Scientist: An aspartate sits in a helical stretch of this site, ringed by the nanobody's side chains. The target is the NADH-FMN oxidoreductase RutF from Balneolaceae, of the flavin reductase (DIM6/NTAB) family.

The target sequence is: MEHSVCISRADIDDMDRVHRLKLINGLSGFKSANLIGTGSKEDGENLAVFSSFIHLGSDPPLLGCILRPNTVPRHTWNNIKSEGWYTVNHINEDIYEQAHQTSGKYHKEISEFDVSDLTPWYSKKCTAPYVNESRINIGLKPIEKHMIEANQTMLLVGSIQEVWLNRSFIDTDGFLDIEKAGTVAVSGLDGYHSTSLLDKLDYVRVENEKSREEKE

The starting nanobody is: EVQLLESGGGLVQAGDSLRLSCAASGRTFSITIMGWFRQAPGKEREFVAAISRRRGSTYYADSVKGRFTISRDNAKNTVYLQMNSLKPEDTAIYYCAALAFKRTSSGRLIGPLLYWGQGTQVTVSS

Computed backbone of the complex, before any changes:
């Protein structure tokens, strides 16, 4: 590569704020794209785009996300804490433009559901709103929070309580086909992407040296 | 573009009622919320009330809650603000506002964008 460049920490520190923001947010690659439903039917329904959800474990079934109390709408965390429930709703190719609009700053009383023209619904157990136009919906209870001292962000650990989806999205071997649901990925702050599966690879077994030795 | 036409302002006495109307017109837009803001002399424009197009959800500033009622007629793209028990503090220019998606020439929705009417004067004498 004749034209590769090194951007050092010193270079990053000297960058224009907007250019630095765009570069750094892009470095984590393709990220999950979800709408977090918070609040309740009685106390106001809120919705926000999050791209920081991560898998934390399958047994027990856990998802994590990063909350920035100073930059994430403050009512998101307060609503999660007070209700004890929140929802994670996959953003799909039909709704990503509406979902993106939930990141705007609106009057605090106005629900992002009404701004984005997305429809809340409720299960029997979950007090937080799900997104009807999403095709994979996850109900969560917060169980742990961990402060990240380096930049004063919070890792929120959520316990998966229920999952709502069309059964056809689950293959016969149990694989969840989120492409069939039209789930999109996000890069940076505002790049929305469809995906194409490259391959589903077998579990890796360490037996290459055994194969060579067996020929002896 | 969205065009908003307010009507119904005027001069009333404290304790009286007044009804404002706002009709939205124009092409290539999709309104999600309509409502009112007001601006008193020497003050910043402030939120009064809003109603969502699809669900009919209503929102009120604390200062008008219980006294003002917002409603809409979706067939006419019109919203109404019924103002009861008016006070001298309600004196202001009332602006209709609409939050709408705008369609580009390629058909893509962008926004939502906030559109404003020209305003109508409401004066409440003591």
């Amino acid at each position: 590569m004749e034209h590769s460049v090194c951007i050092s920490r010193a270079d990053i520190d000297d960058m224009d704020r907007v250019h630095r923001l765009k570069l750094i947010n892009g470095l984590s690659g393709f990220k999950s794209a979800n709408l977090i439903g918070t609040g309740s039917k009685e106390d106001g329904e809120n919705l926000a785009v999050f791209s920081s959800f991560i898998h934390l474990g399958s047994d027990p079934p856990l998802l994590g996300c990063i909350l920035r109390p100073n930059t994430v709408p403050r009512h998101t965390w307060n609503n999660i804490k007070s209700e004890g429930w929140y929802t994670v709703n996959h953003i799909n190719e039909d709704i990503y433009e509406q979902a993106h609009q939930t990141s705007g700053k609106y009057h605090k009383e106005i629900s992002e559901f009404d701004v984005s023209d997305l429809t809340p619904w409720y299960s029997k157990k979950c007090t937080a709103p799900y997104v009807n136009e999403s095709r994979i919906n996850i109900g969560l209870k917060p169980i742990e929070k961990h402060m990240i001292e380096a930049n004063q962000t919070m890792l929120l650990v959520g316990s998966i309580q229920e999952v709502w989806l069309n059964r056809s999205f689950i293959d016969t071997d149990g694989f969840l086909d989120i492409e069939k649901a039209g789930t999109v990925a996000v890069s940076g702050l505002d790049g929305y992407h469809s995906t194409s599966l490259l391959d589903k690879l077998d579990y890796v077994r360490v037996e290459n040296e055994k194969s060579r030795e067996e020929k002896e | 573009e969205v065009q908003l036409l307010e009507s119904g302002g005027g001069l009333v006495q404290a304790g009286d009622s007044l009804r404002l109307s706002c009709a939205a017109s124009g092409r290539t837009f999709s309104i999600t919320i309509m409502g009112w803001f007001r601006q008193a002399p020497g003050k910043e424009r402030e939120f009064v009330a809003a109603i969502s197009r699809r669900r009919g959800s209503t929102y009120y500033a604390d200062s008008v809650k219980g006294r003002f009622t917002i409603s809409r007629d979706n067939a006419k793209n019109t919203v109404y603000l019924q103002m009861n028990s008016l006070k001298p503090e309600d004196t202001a220019i009332y602006y209709c506002a609409a939050l709408a998606f705008k369609r580009t020439s390629s058909g893509r929705l962008i926004g939502p964008l906030l559109y404003w009417g020209q305003g109508t004067q409401v004066t409440v004498s003591s």

Colleague: That aspartate is target D114, counting sequentially along each chain without antibody numbering. Binder R55 forms a salt bridge with it, S57 and Y59 hydrogen-bond to it, and I33 and S52 rest against it. All the structures and outcomes here are computed, and none comes from an assay.

Scientist: Is binding preserved, improved or reduced by three binder swaps together: F to D at position 29, I to V at 33 and S to T at 57?

Colleague: Improved, in the prediction, so this variant becomes the parent. In CDR1, V33 stays against target D114 and trades V115 for I110, while position 29 has no lasting contact either way. In CDR2, T57 keeps the hydrogen bond to D114. Target V115 gains a backbone hydrogen bond from binder T32 and contact with binder P112. No single swap can take the credit.

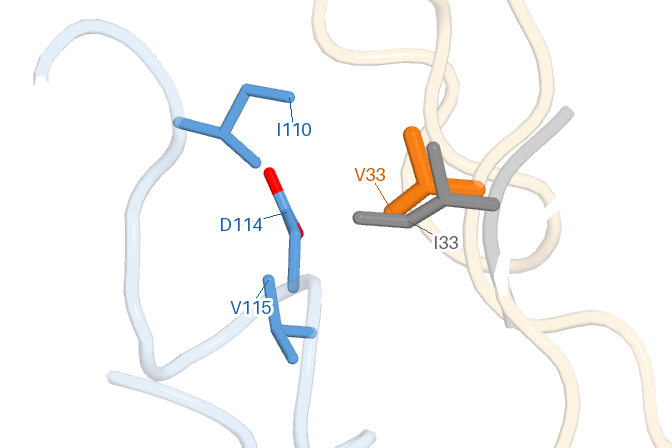
I to V at position 33, with the old side chain gray, the new one orange, and target I110, D114 and V115 blue. Throughout, dashed lines are the polar contacts of just the one model drawn; some don't hold up in repeat predictions, and the text doesn't count them.

Scientist: Would L to Y at position 99, in CDR3, be a gain or a loss?

Colleague: A predicted gain, and it carries forward. Leucine touches only target V115. Tyrosine keeps that, reaches Y106 and hydrogen-bonds to the H107 backbone, so a ring tipped with a hydroxyl seems to suit this spot. Binder T32 and V33 also settle against V115.

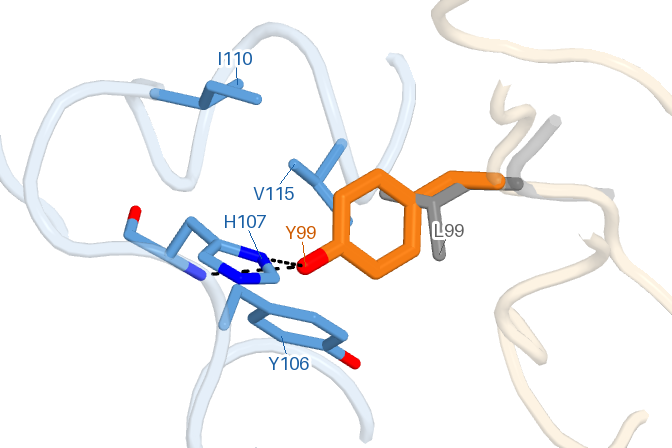
L to Y at position 99, with target Y106, H107, I110 and V115.

Scientist: What is the verdict on P to M at position 112, also in CDR3?

Colleague: Favourable; modelled binding goes up, and this is the new parent. Both residues lie against target Q101, Y106 and V115, but the surrounding loop shifts. Binder L109 gains target Q98 and Q101, binder F101 moves from target Q101 to D117, and binder R103 loses its salt bridge to E97. Removing the rigid proline may let the loop sit better.

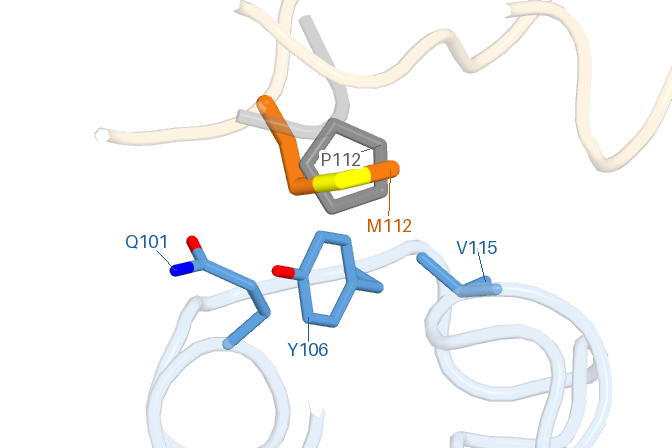
P to M at position 112, with target Q101, Y106 and V115.

Scientist: Does binding hold, rise or fall with F to L at position 101?

Colleague: It is predicted to fall, so the parent stays. This CDR3 phenylalanine lies across target S116 and D117, whereas leucine only grazes V115. It probably lacks the ring's reach.

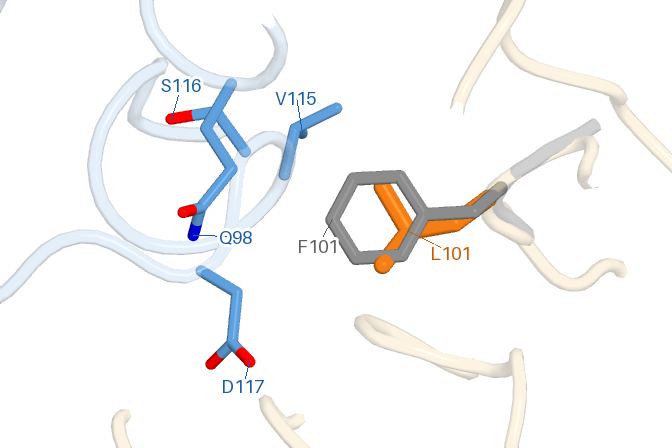
F to L at position 101, with target V115, S116 and D117.

Scientist: Is F to W at position 101 a gain or a loss?

Colleague: A computed loss. Tryptophan keeps target S116 but leaves D117 for Q98 and Q101, and binder L109 loses its contact with Q98. The larger ring may be intruding on its neighbour.

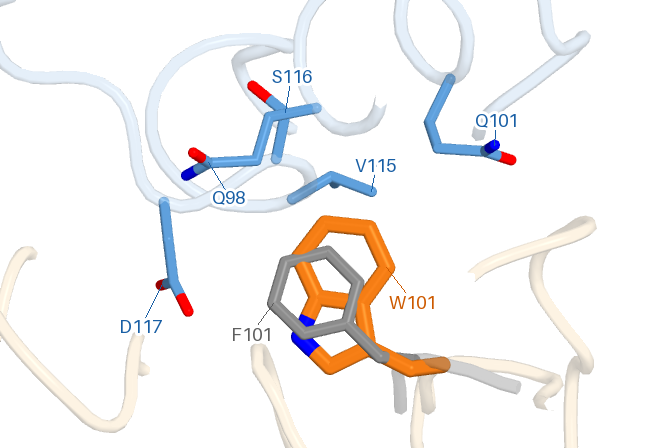
F to W at position 101, with target Q98, Q101, S116 and D117.

Scientist: How would you judge G to I at position 111, in CDR3?

Colleague: Unfavourable; expected binding goes down. Glycine only brushes target Q101, while isoleucine makes a backbone hydrogen bond to it and presses against Q101, Y106 and V115. Binder M112 loses Q101, however, which suggests the two compete for one patch.

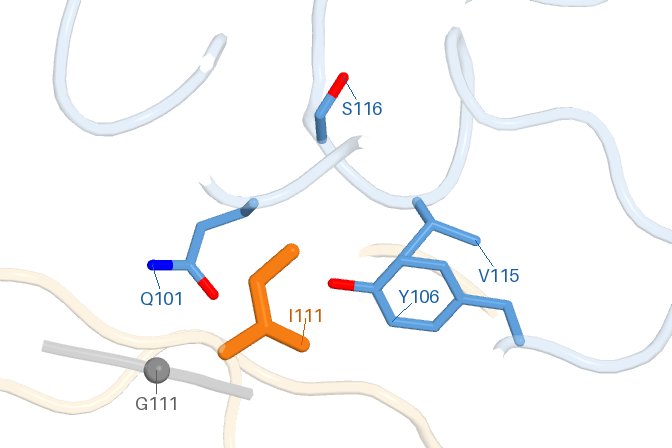
G to I at position 111, with target Q101, Y106 and V115.

Scientist: Is binding preserved, improved or reduced after M to I at position 112?

Colleague: Preserved, as modelled, and the parent keeps methionine. Isoleucine covers the same target residues, Q101, Y106 and V115, so either hydrophobic shape appears to fit.

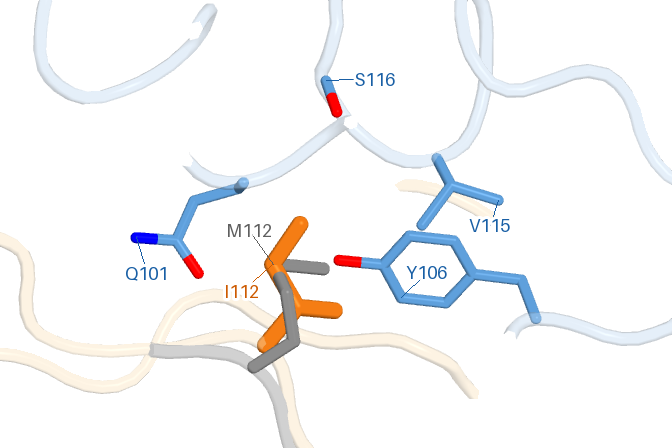
M to I at position 112, with target Q101, Y106 and V115.

Scientist: Would F to I at position 101 help or hurt?

Colleague: It hurts predicted binding. The contacts with target S116 and D117 go, and isoleucine finds no stable replacement. Binder Y59 also loses target E109, and binder L109 loses Q98. Like leucine, it seems a poor substitute for a flat ring.

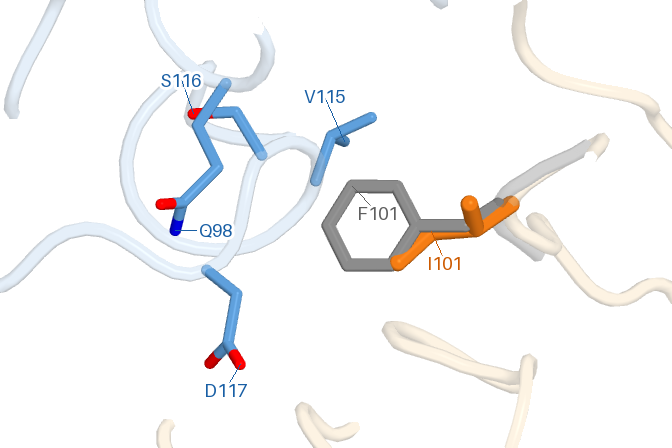
F to I at position 101, with target Q98, S116 and D117.

Scientist: What verdict would you give Y to P at position 99?

Colleague: Very unfavourable; computed binding drops sharply. Proline keeps none of tyrosine's contacts with target Y106, V115 or the H107 backbone. It may also distort the base of CDR3.

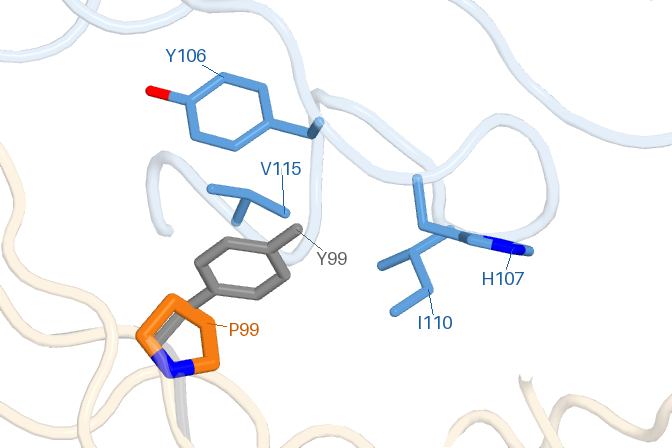
Y to P at position 99, with target Y106, H107 and V115.

Scientist: Does S to R at position 52, in CDR2, preserve, improve or reduce binding?

Colleague: It greatly reduces it in the prediction. Serine tucks against target D114 and hydrogen-bonds to it. Arginine makes salt bridges with D114 and D117 and a hydrogen bond to the L118 backbone, and binder Y99 adds one to H107. But binder R55 loses its own bridge to D114, and binder V33 and F47 lose target V115 and H107, respectively. The long side chain probably crowds an occupied site.

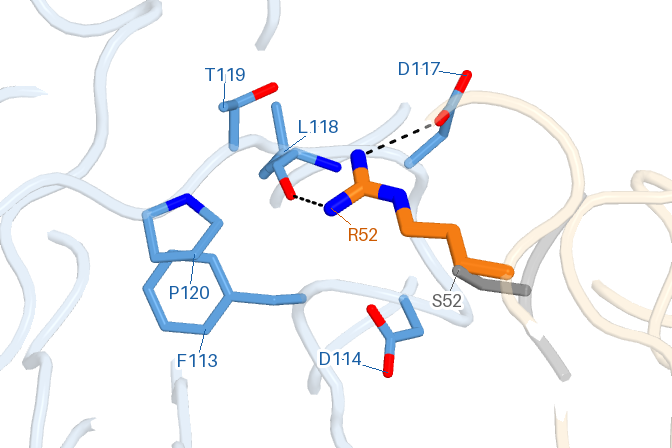
S to R at position 52, with target D114, D117 and L118.

Scientist: Gain or loss for F to Y at position 101?

Colleague: A predicted loss. Tyrosine hydrogen-bonds to the backbone of target S116 but gives up the packing against S116 and D117, and binder L109 loses Q98. The new bond apparently does not repay that.

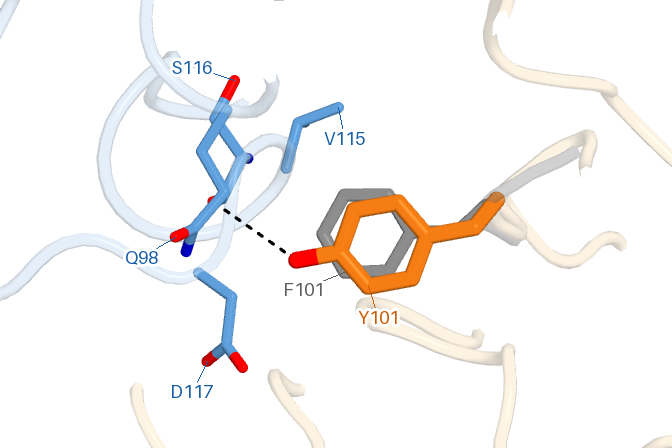
F to Y at position 101, with target Q98, S116 and D117.

Scientist: What is your verdict on T to N at position 32, in CDR1?

Colleague: Neutral; modelled binding is about flat, and threonine stays. Both small polar residues touch target V115 and hydrogen-bond to its backbone.

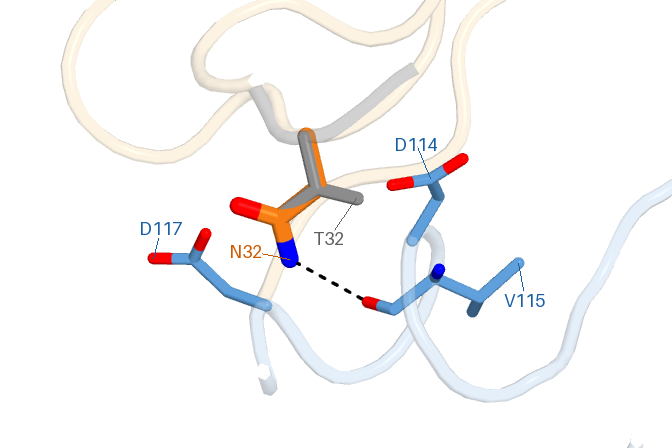
T to N at position 32, with target D114, V115 and D117.

Scientist: Is binding preserved, improved or reduced following Y to H at position 59, in CDR2?

Colleague: Reduced, by the prediction. Tyrosine lies along target E109, I110 and S111 and hydrogen-bonds to D114. Histidine hardly reaches E109, and binder T57 loses its bond to D114 too. The smaller ring likely cannot span both the loop and the aspartate.

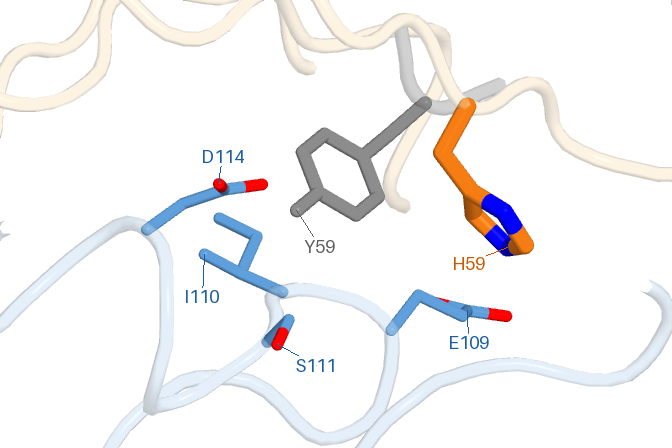
Y to H at position 59, with target E109, I110, S111 and D114.

Scientist: Would A to K at position 50, R to Y at 54 and F to Q at 101 together be a gain or a loss?

Colleague: A large predicted loss. In CDR2, K50 keeps target I110 and adds a salt bridge to D114. Y54 still touches target D117 but lacks arginine's salt bridge to it and hydrogen bond to T119. Binder Q101 leaves target S116 and only skims D117. Binder F47 also loses target H107, and binder Y59 loses I110 and S111. The blame cannot be pinned on one swap.

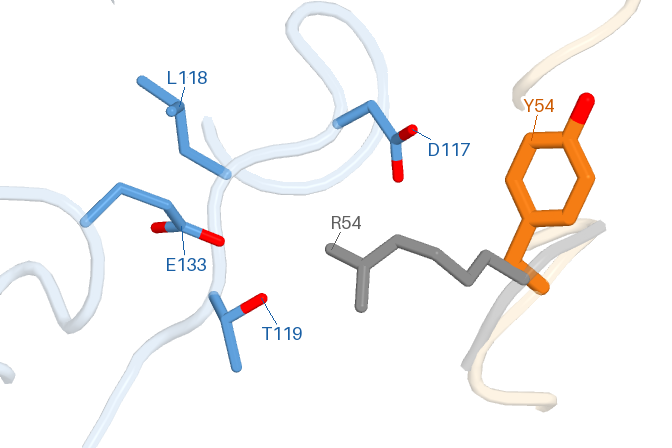
R to Y at position 54, with target D117, L118, T119 and E133.

Scientist: Which design comes out best overall?

Colleague: The parent carrying D29, V33, T57, Y99 and M112. It is predicted to bind far better than the start, with a confidently modelled interface.

Its sequence is: EVQLLESGGGLVQAGDSLRLSCAASGRTDSITVMGWFRQAPGKEREFVAAISRRRGTTYYADSVKGRFTISRDNAKNTVYLQMNSLKPEDTAIYYCAAYAFKRTSSGRLIGMLLYWGQGTQVTVSS

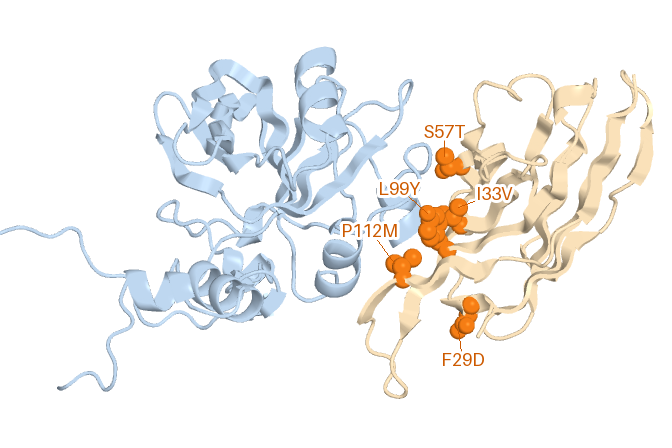
The whole final complex, with the target pale blue, the binder pale orange and the side chains that differ from the start as orange spheres.

Scientist: So what does this target want from a binder?

Colleague: The predictions favour hydroxyls around target D114, from a small S52, from T57 and from the long Y59. Binder R55 pairs with target D114 and E45, and R54 with D117. Binder V33, F37, F47 and A50 cover the area around target H107 and I110, while R108 and L109 meet E97, though none of these six is varied alone. Position 32 accepts threonine or asparagine.

In CDR3, they favour tyrosine at 99 and methionine or isoleucine at 112, both against target Y106 and V115. At binder position 101, phenylalanine beats leucine, isoleucine, tryptophan and tyrosine, and at 111 glycine beats isoleucine. They argue against proline at 99, histidine at 59 and arginine at 52, and more broadly against bulk that wins new contacts at a neighbour's expense.